# Side-chain swaps in a minibinder against a Bacteroides GH146 protein

The target was the glycoside hydrolase GH146 substrate-binding domain-containing protein from Bacteroides.

Target sequence: MKVIDNTPLQLVSTYCGSDGESCSFDIYVDGRLLKTITLKAQRSEELYDMKIDIPLEYTSEKDKVSVSFQSHKEKMIGRIFGVRIVKTE

Starting binder sequence: GYLRIEINILTKEGKKVTVRRVAPISDKENTYDYAKHLAKYKDKKGRLPFIKSMIITITALAHPNQ

In silico complex, binder last:
């Protein structure tokens, strides 16, 4: 059984607009680097979504997939209000 | 088919939170509203905790009880 059927995906994560550069982290899929992110504080605490495409080769032919958010040294990921994985078709 | 979604969170304060869901595979999106599960860990000012690490594990299932 496969996690994903021949469809590229997006990782969508929701952040607080006031979280800034103390929030710096990497996102991995099964140990393979997907994206390096440093947040930039906005003028308000309004929540916002960040959408990151996941290449099909990261997820194809797998029964199990792990997505890891790892803060950089002396940094944080921030406050995450939601995480979802969606089809990009 | 079904997905088992497990989210393991380590907060800045060292608290470990696990959220587990099993949901049918969706044609549009699979949404994980884990913030509700963190609401009980809010500080005195009602703020959600900062996260140090988070691991989301998605497992494909033939049946919801696997």
């Amino acid at each position: 059984m496969k996690v994903i059927d021949n469809t590229p995906l997006q990782l969508v994560s929701t952040y607080c607009g006031s979280d800034g550069e103390s929030c710096s982290f990497d996102i991995y899929v099964d140990g393979r680097l997907l994206k390096t992110i440093t947040l930039k504080a906005q003028r308000s605490e309004e929540l916002y979504d960040m959408k990151i495409d996941i290449p099909l080769e990261y997820t194809s032919e797998k029964d199990k997939v792990s997505v890891s958010f790892q803060s950089h040294k002396e940094k944080m990921i921030g406050r995450i209000f939601g995480v979802r994985i969606v089809k990009t078709e | 088919g079904y997905l088992r979604i497990e989210i393991n969170i380590l907060t800045k304060e060292g608290k470990k939170v696990t959220v587990r869901r099993v949901a049918p595979i969706s044609d549009k999106e699979n949404t994980y509203d884990y913030a509700k599960h963190l609401a009980k860990y809010k500080d005195k000012k009602g703020r959600l905790p900062f996260i140090k690490s988070m691991i989301i594990t998605i497992t494909a299932l033939a049946h919801p009880n696997q």

All structures and binding effects described here came from computation, and none was measured.

1. Under Ile56Asn and Leu61Trp, the predicted affinity of the binder fell sharply. In the starting design, which was the first parent sequence, Ile56 of the fourth strand paired its backbone with target Val67 and rested against target Val83, while Leu61 only grazed target Met1. The candidate could not be placed reliably on the target. A polar amide probably suited this hydrophobic site poorly, although the two swaps were not separated.

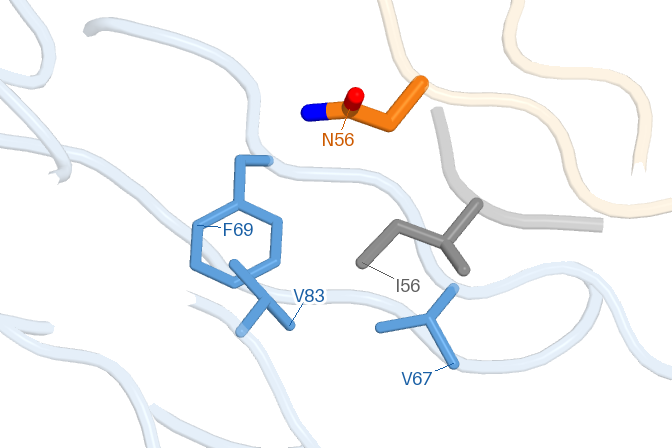
Ile56Asn laid onto the parent's pose near target Val67, Phe69 and Val83, with the old side chain gray, the new one orange and target residues blue. Throughout, dashed lines are the polar contacts of just the one model drawn; the discussion ignores those that don't recur across predictions.

2. The binder with Ile56His and Thr59Lys was predicted to underperform the parent sequence by a wide margin. Again, no reliable pose emerged. Binder Thr59 had made only glancing contact with target Asp63 and Lys64, so the loss of aliphatic packing between binder position 56 and target Val83 seemed the likelier cause.

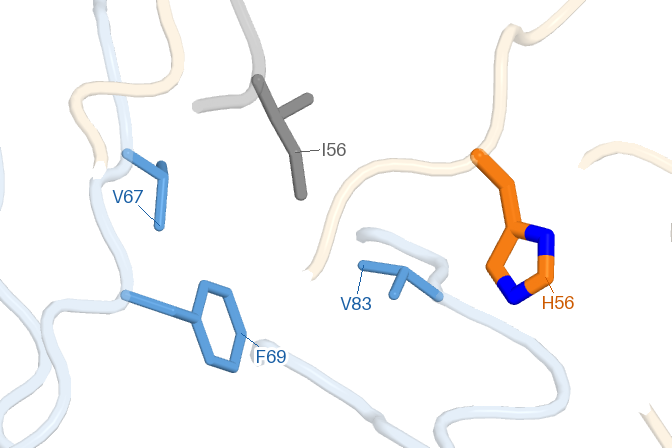
Ile56His laid onto the parent's pose, with target Val67, Phe69 and Val83.

3. In a word, the prediction for Glu29Asp with Ala62Ser was neutral. On the binder's third strand, Glu29 had formed a salt bridge with target Arg84 and leaned on target Val86, whereas the shorter aspartate held no lasting contact. Binder Asn30 also lost its backbone bond to target Ile85, and position 62 still skimmed target Met1. These losses carried no evident cost.

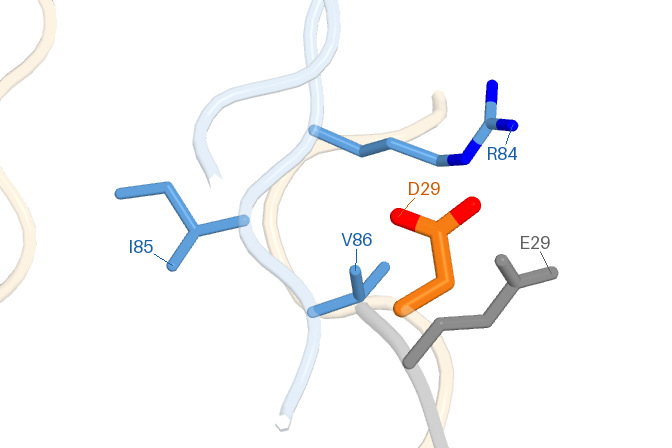
Glu29Asp beside target Arg84, Ile85 and Val86.

4. Under Thr31Glu, the computed affinity stayed about level. Binder Thr31, on the third strand, had lain against target Arg84. Although glutamate can pair with arginine, it formed no persistent contact here, suggesting that a nearby opposite charge was not enough to make a salt bridge.

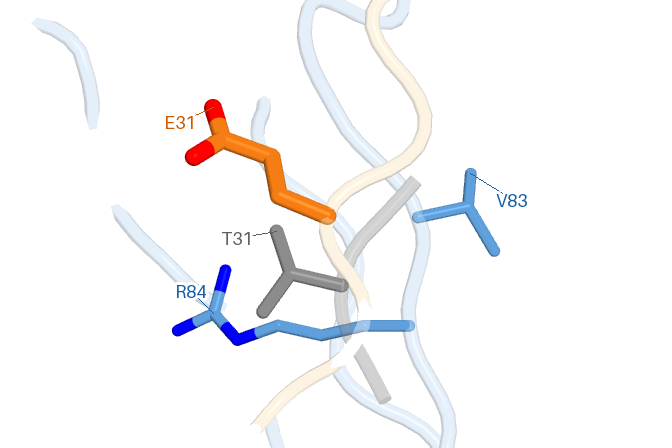
Thr31Glu beside target Val83 and Arg84.

5. The candidate carrying Ile58Trp and Leu61His fell below the parent sequence in predicted binding. Tryptophan kept the fourth strand's backbone bond to target Val65 and extended its packing from target Ile85 to Val67 and Val83, while His61 remained peripheral. However, binder Lys12, Asn30 and Thr31 lost their respective contacts with target Met76, Ile85 and Arg84. The bulky ring may have displaced other parts of the binder, though its effect was not isolated.

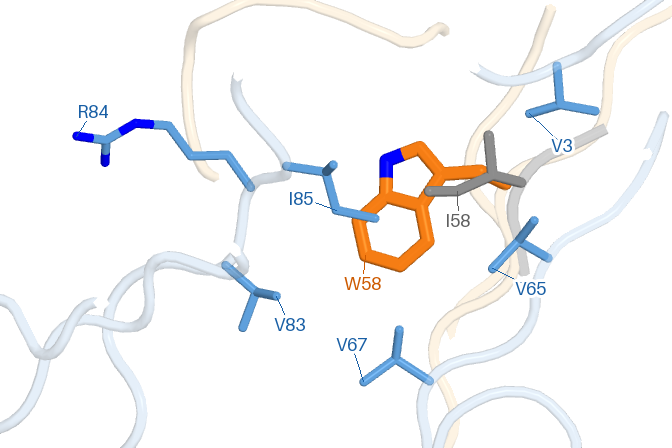
Ile58Trp among target Val65, Val67, Val83 and Ile85.

6. The modelled effect of Leu61Phe was best summed up as neutral. Leucine, on the fourth strand, had scarcely reached target Met1, and phenylalanine found no stable partner, as might be expected at the interface's edge. Elsewhere, binder Lys52 gained a hydrogen bond to target Ser71, and binder Asn30 lost its bond to target Ile85.

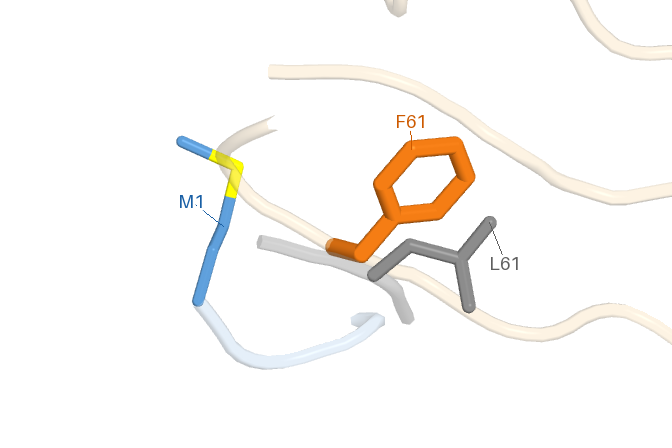
Leu61Phe near target Met1.

7. With Met54Trp, the predicted affinity dropped steeply. Both residues paired the fourth strand's backbone with target Phe69 and lay against target Phe69, Ile80 and Val83. Surrounding contacts shifted, however: binder Leu3 reached target Ile85, among other gains, while binder Asn30, Ile51 and Ala60 lost contacts with target Ile85, Ile80 and Met1, respectively. This hydrophobic site apparently accommodated flexible methionine much more readily than a large, rigid indole.

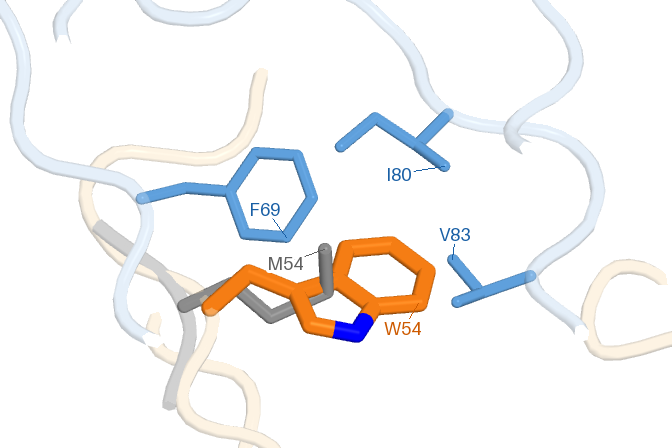
Met54Trp against target Phe69, Ile80 and Val83.

8. The binder with Tyr32Leu was expected to roughly match the parent sequence. Tyr32 had joined the third strand's backbone to target Val83, whereas leucine merely brushed target Phe81, and binder Asn30 lost its backbone bond too. New packing of binder Ile56 on target Phe69 and binder Ile58 on target Val65 may have compensated.

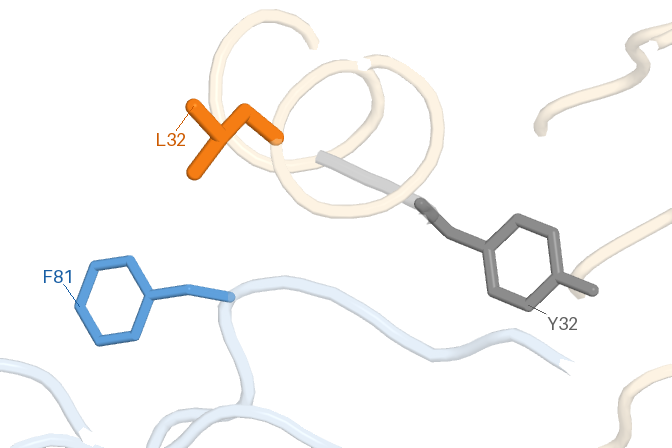
Tyr32Leu near target Phe81, with the parent laid onto the new pose.

9. For Thr59Ser, the one-word prediction was neutral. Threonine, on the fourth strand, had lightly touched target Asp63 and Lys64, and serine did the same while also grazing target Val3. The missing methyl group seemed to contribute little.

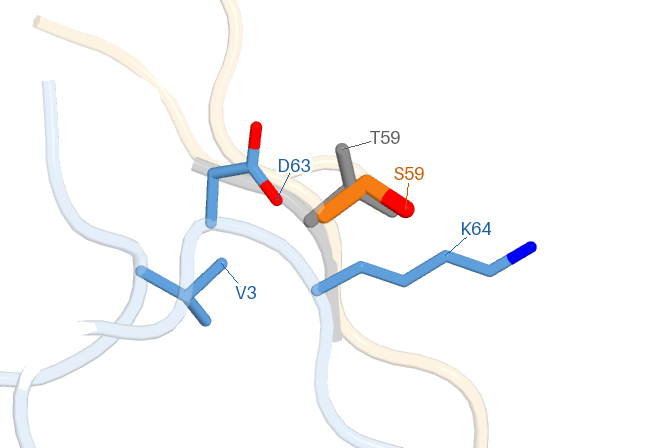
Thr59Ser beside target Val3, Asp63 and Lys64.

10. Under Phe50Arg and Ala60Val, the computed affinity moved downward. From a binder loop, Phe50 had covered target Asp19, Cys23, Met76, Gly78 and Arg79, of which arginine retained only Met76. Binder Val60 kept the backbone bond to target Asp63 and the contact with Val3 but lost Met1, and binder Lys12 left target Met76. A positive charge near target Arg79 may have been unfavorable, but either swap could have been responsible.

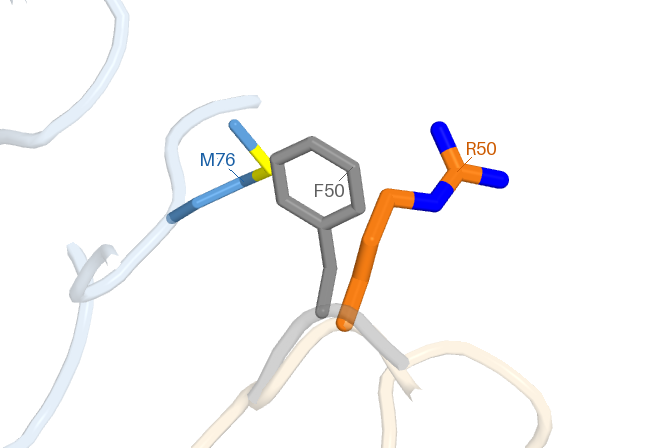
Phe50Arg near target Met76, with the parent laid onto the new pose.

11. The binder with Phe50Leu was predicted to outbind the parent sequence and took its place. Leucine stayed against target Met76, Gly78 and Arg79 but gave up Asp19 and Cys23. The binder's first strand now engaged, with Leu3 and Ile5 on target Ile85 and Ile7 on target Val83, although binder Asn30, Thr31 and Ala60 lost contacts. A smaller hydrophobic side chain may have let the binder settle more closely onto the target's nonpolar surface.

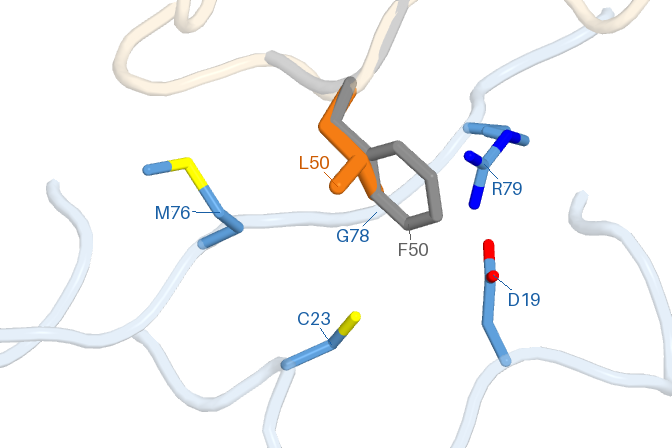
Phe50Leu with target Asp19, Cys23, Met76, Gly78 and Arg79.

12. Put in a word, Ile56Met was neutral for predicted binding. Methionine preserved the backbone bond to target Val67 and the packing against Val83, exchanging side-chain contact with target Phe69 for Val67 and Ile85. Binder Ile5, in turn, lost target Ile85. Set beside the asparagine and histidine candidates, this suggested that hydrophobic character mattered more than exact shape at position 56.

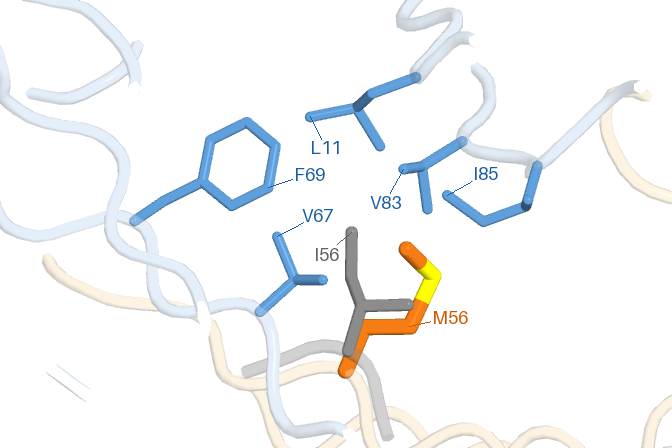
Ile56Met among target Leu11, Val67, Phe69, Val83 and Ile85.

13. Under Ser26Lys and Ile55Thr, the expected affinity hardly moved. Binder loop position 26 lost its faint contact with target Ile85, Val86 and Lys87, while position 55 still skimmed target Ser66, Val67 and Ser68. Binder Asp27 and Lys28 gained backbone bonds to target Lys87, and binder Glu29 bridged to target Arg84. The first strand lost its hydrophobic contacts, however, perhaps cancelling those gains.

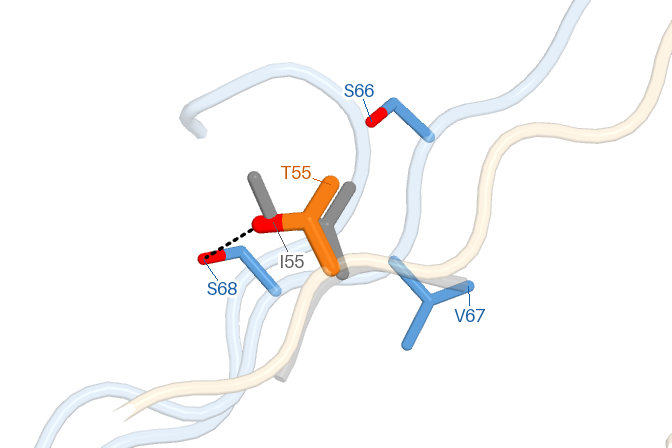
Ile55Thr beside target Ser66, Val67 and Ser68.

14. The candidate with Asp43Pro and Ala60Gly underperformed the parent sequence in the predictions. Glycine kept the backbone bond to target Asp63 but lost alanine's packing against target Ile4 and Asp63. Proline gave up a marginal loop contact with target Arg79, and binder Arg47 and Leu48 also lost interactions with that residue. Glycine tends to destabilize strands and proline restricts loops, so either could have accounted for the decline.

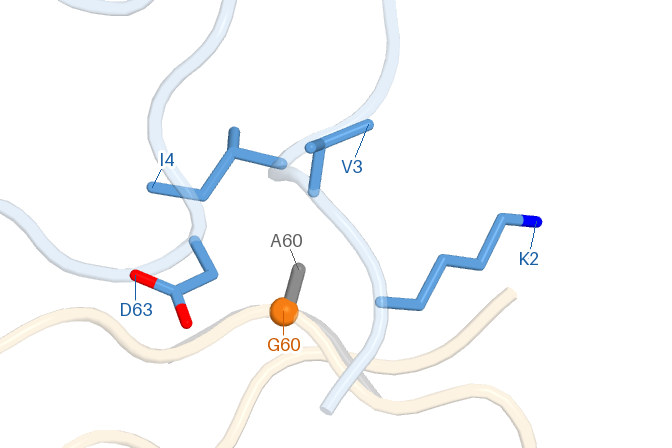
Ala60Gly near target Lys2, Val3, Ile4 and Asp63.

15. In a word, the prediction for Ile25Ala with Tyr32Val was better, and both swaps entered the parent sequence. Binder loop residue Ile25 had rested against target Lys87, whereas alanine hydrogen-bonded to it through the backbone. Tyr32 had only grazed the target in this parent, but valine paired its backbone with target Val83. Binder Lys28 also bonded to target Lys87, and binder Glu29 regained its salt bridge with target Arg84. Valine's preference for strands may have helped align this segment, but neither swap could be credited alone.

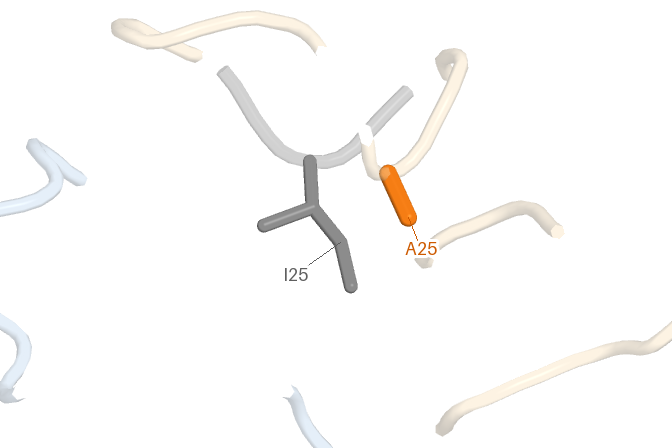
Ile25Ala with the parent laid onto the new pose and no target residue close enough to draw.

16. Under Tyr34Leu, the predicted affinity moved upward, and the swap was carried forward. Tyrosine, in the loop after the binder's third strand, had lain against target Ile80 and Phe81. Leucine kept both, added target Gly82 and formed a backbone bond with target Phe81, as did binder Ala35. Binder Ile51 also reached target Ile80, although some packing around binder positions 58 to 62 was lost. The smaller side chain probably let the backbones approach closely enough to pair.

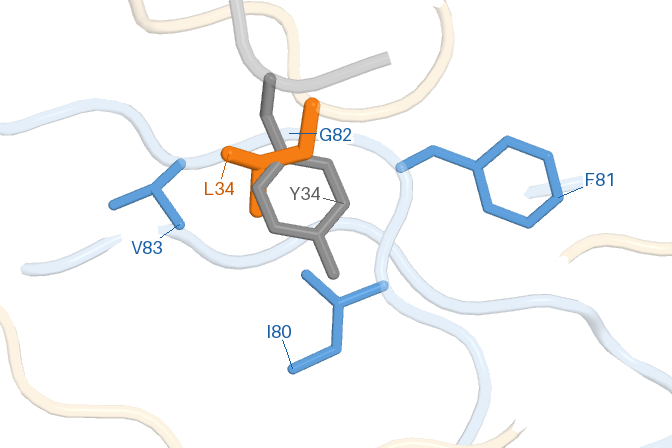
Tyr34Leu against target Ile80, Phe81, Gly82 and Val83.

17. The binder with Thr31Gln and Leu48Tyr was computed to bind about as well as the parent sequence. Glutamine lay against target Arg84, which threonine had only brushed in this parent. Tyrosine maintained the loop's contact with target Phe81 but lost leucine's backbone bond to target Arg79, and binder Ile5 and Arg47 also lost packing. The swaps may have offset each other or mattered little individually.

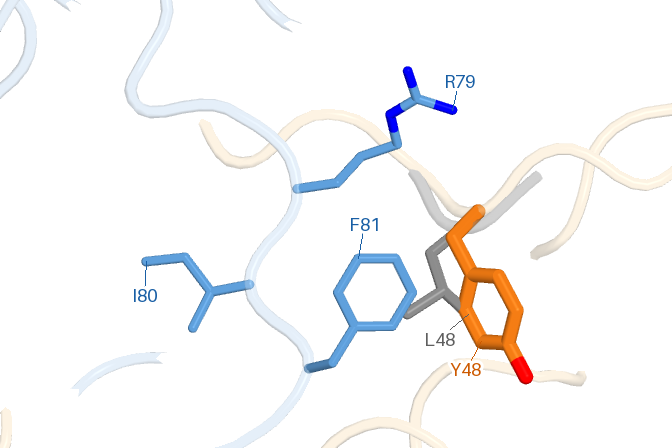
Leu48Tyr beside target Arg79, Ile80 and Phe81.

18. Summed up briefly, Val32Phe had a neutral predicted effect. Both residues made the backbone bond to target Val83, while packing on that residue passed from binder Ile7 and Ile56 to Leu34. Position 32 therefore seemed to act mainly through its backbone, with no particular need for a small side chain.

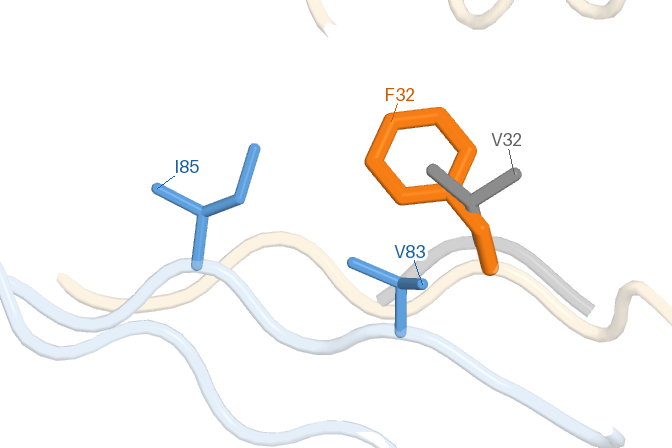
Val32Phe near target Val83 and Ile85.

19. Under Ile55Thr alone, the modelled affinity was essentially unchanged. Isoleucine had rested on target Ser68, whereas threonine made only light contact with target Ser66, Val67 and Ser68, and binder Ile58 gained packing on target Val65. Threonine is also β-branched and may have preserved the fourth strand while suiting these serine neighbors.

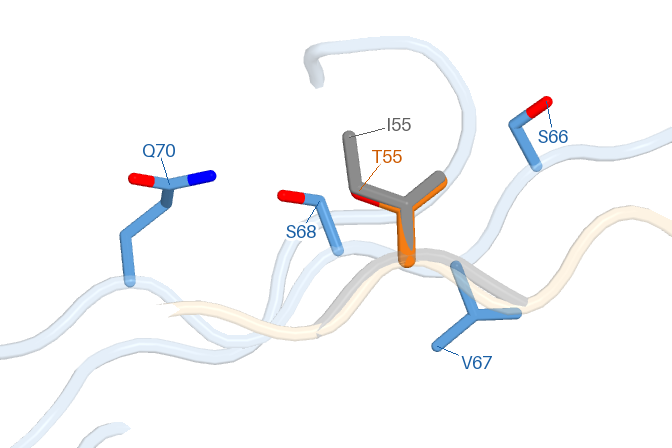
Ile55Thr with target Ser66, Val67, Ser68 and Gln70.

The best design overall was candidate 16, which carried Phe50Leu, Ile25Ala, Tyr32Val and Tyr34Leu. It was predicted to bind far better than the starting design, and its interface was modelled with confidence.

Final binder sequence: GYLRIEINILTKEGKKVTVRRVAPASDKENTVDLAKHLAKYKDKKGRLPLIKSMIITITALAHPNQ

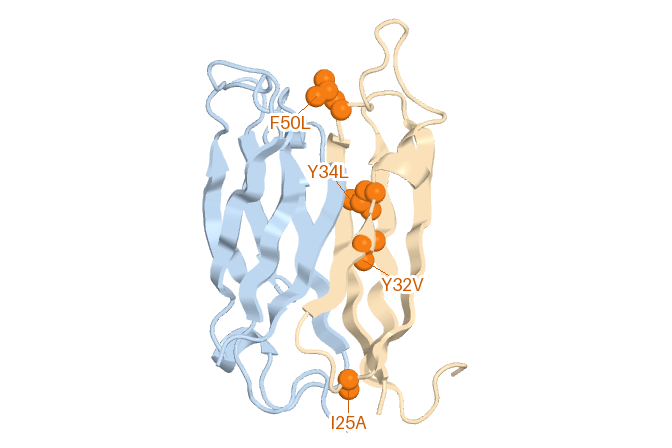
The final complex, with the target pale blue, the binder pale orange and side chains that differ from the start as orange spheres.

The predictions favored a binder that paired its backbone with two stretches of the target. Binder Lys52, Met54, Ile56, Ile58 and Ala60 ran along target Ser71, Phe69, Val67, Val65 and Asp63, while binder Lys28, Asn30, Val32, Leu34 and Ala35 followed the target from Lys87 back to Phe81. Hydrophobic side chains, including binder Ile5, Ile7 and Ile51, covered the surface around target Ile80, Val83 and Ile85.

The favored binder side chains were mostly nonpolar and moderate in size: leucine at 34 and 50, methionine at 54, isoleucine or methionine at 56 and, on the evidence of paired swaps only, isoleucine at 58 and alanine at 25 and 60. Positions 29, 31, 32, 55, 59 and 61 each tolerated a change. The predictions argued most directly against tryptophan at 54, and preferred leucine to the original aromatic rings at 34 and 50. With less certainty, because each came with another swap, they also disfavored polar residues at 56, tryptophan at 58, arginine at 50, proline at 43, and glycine or valine at 60.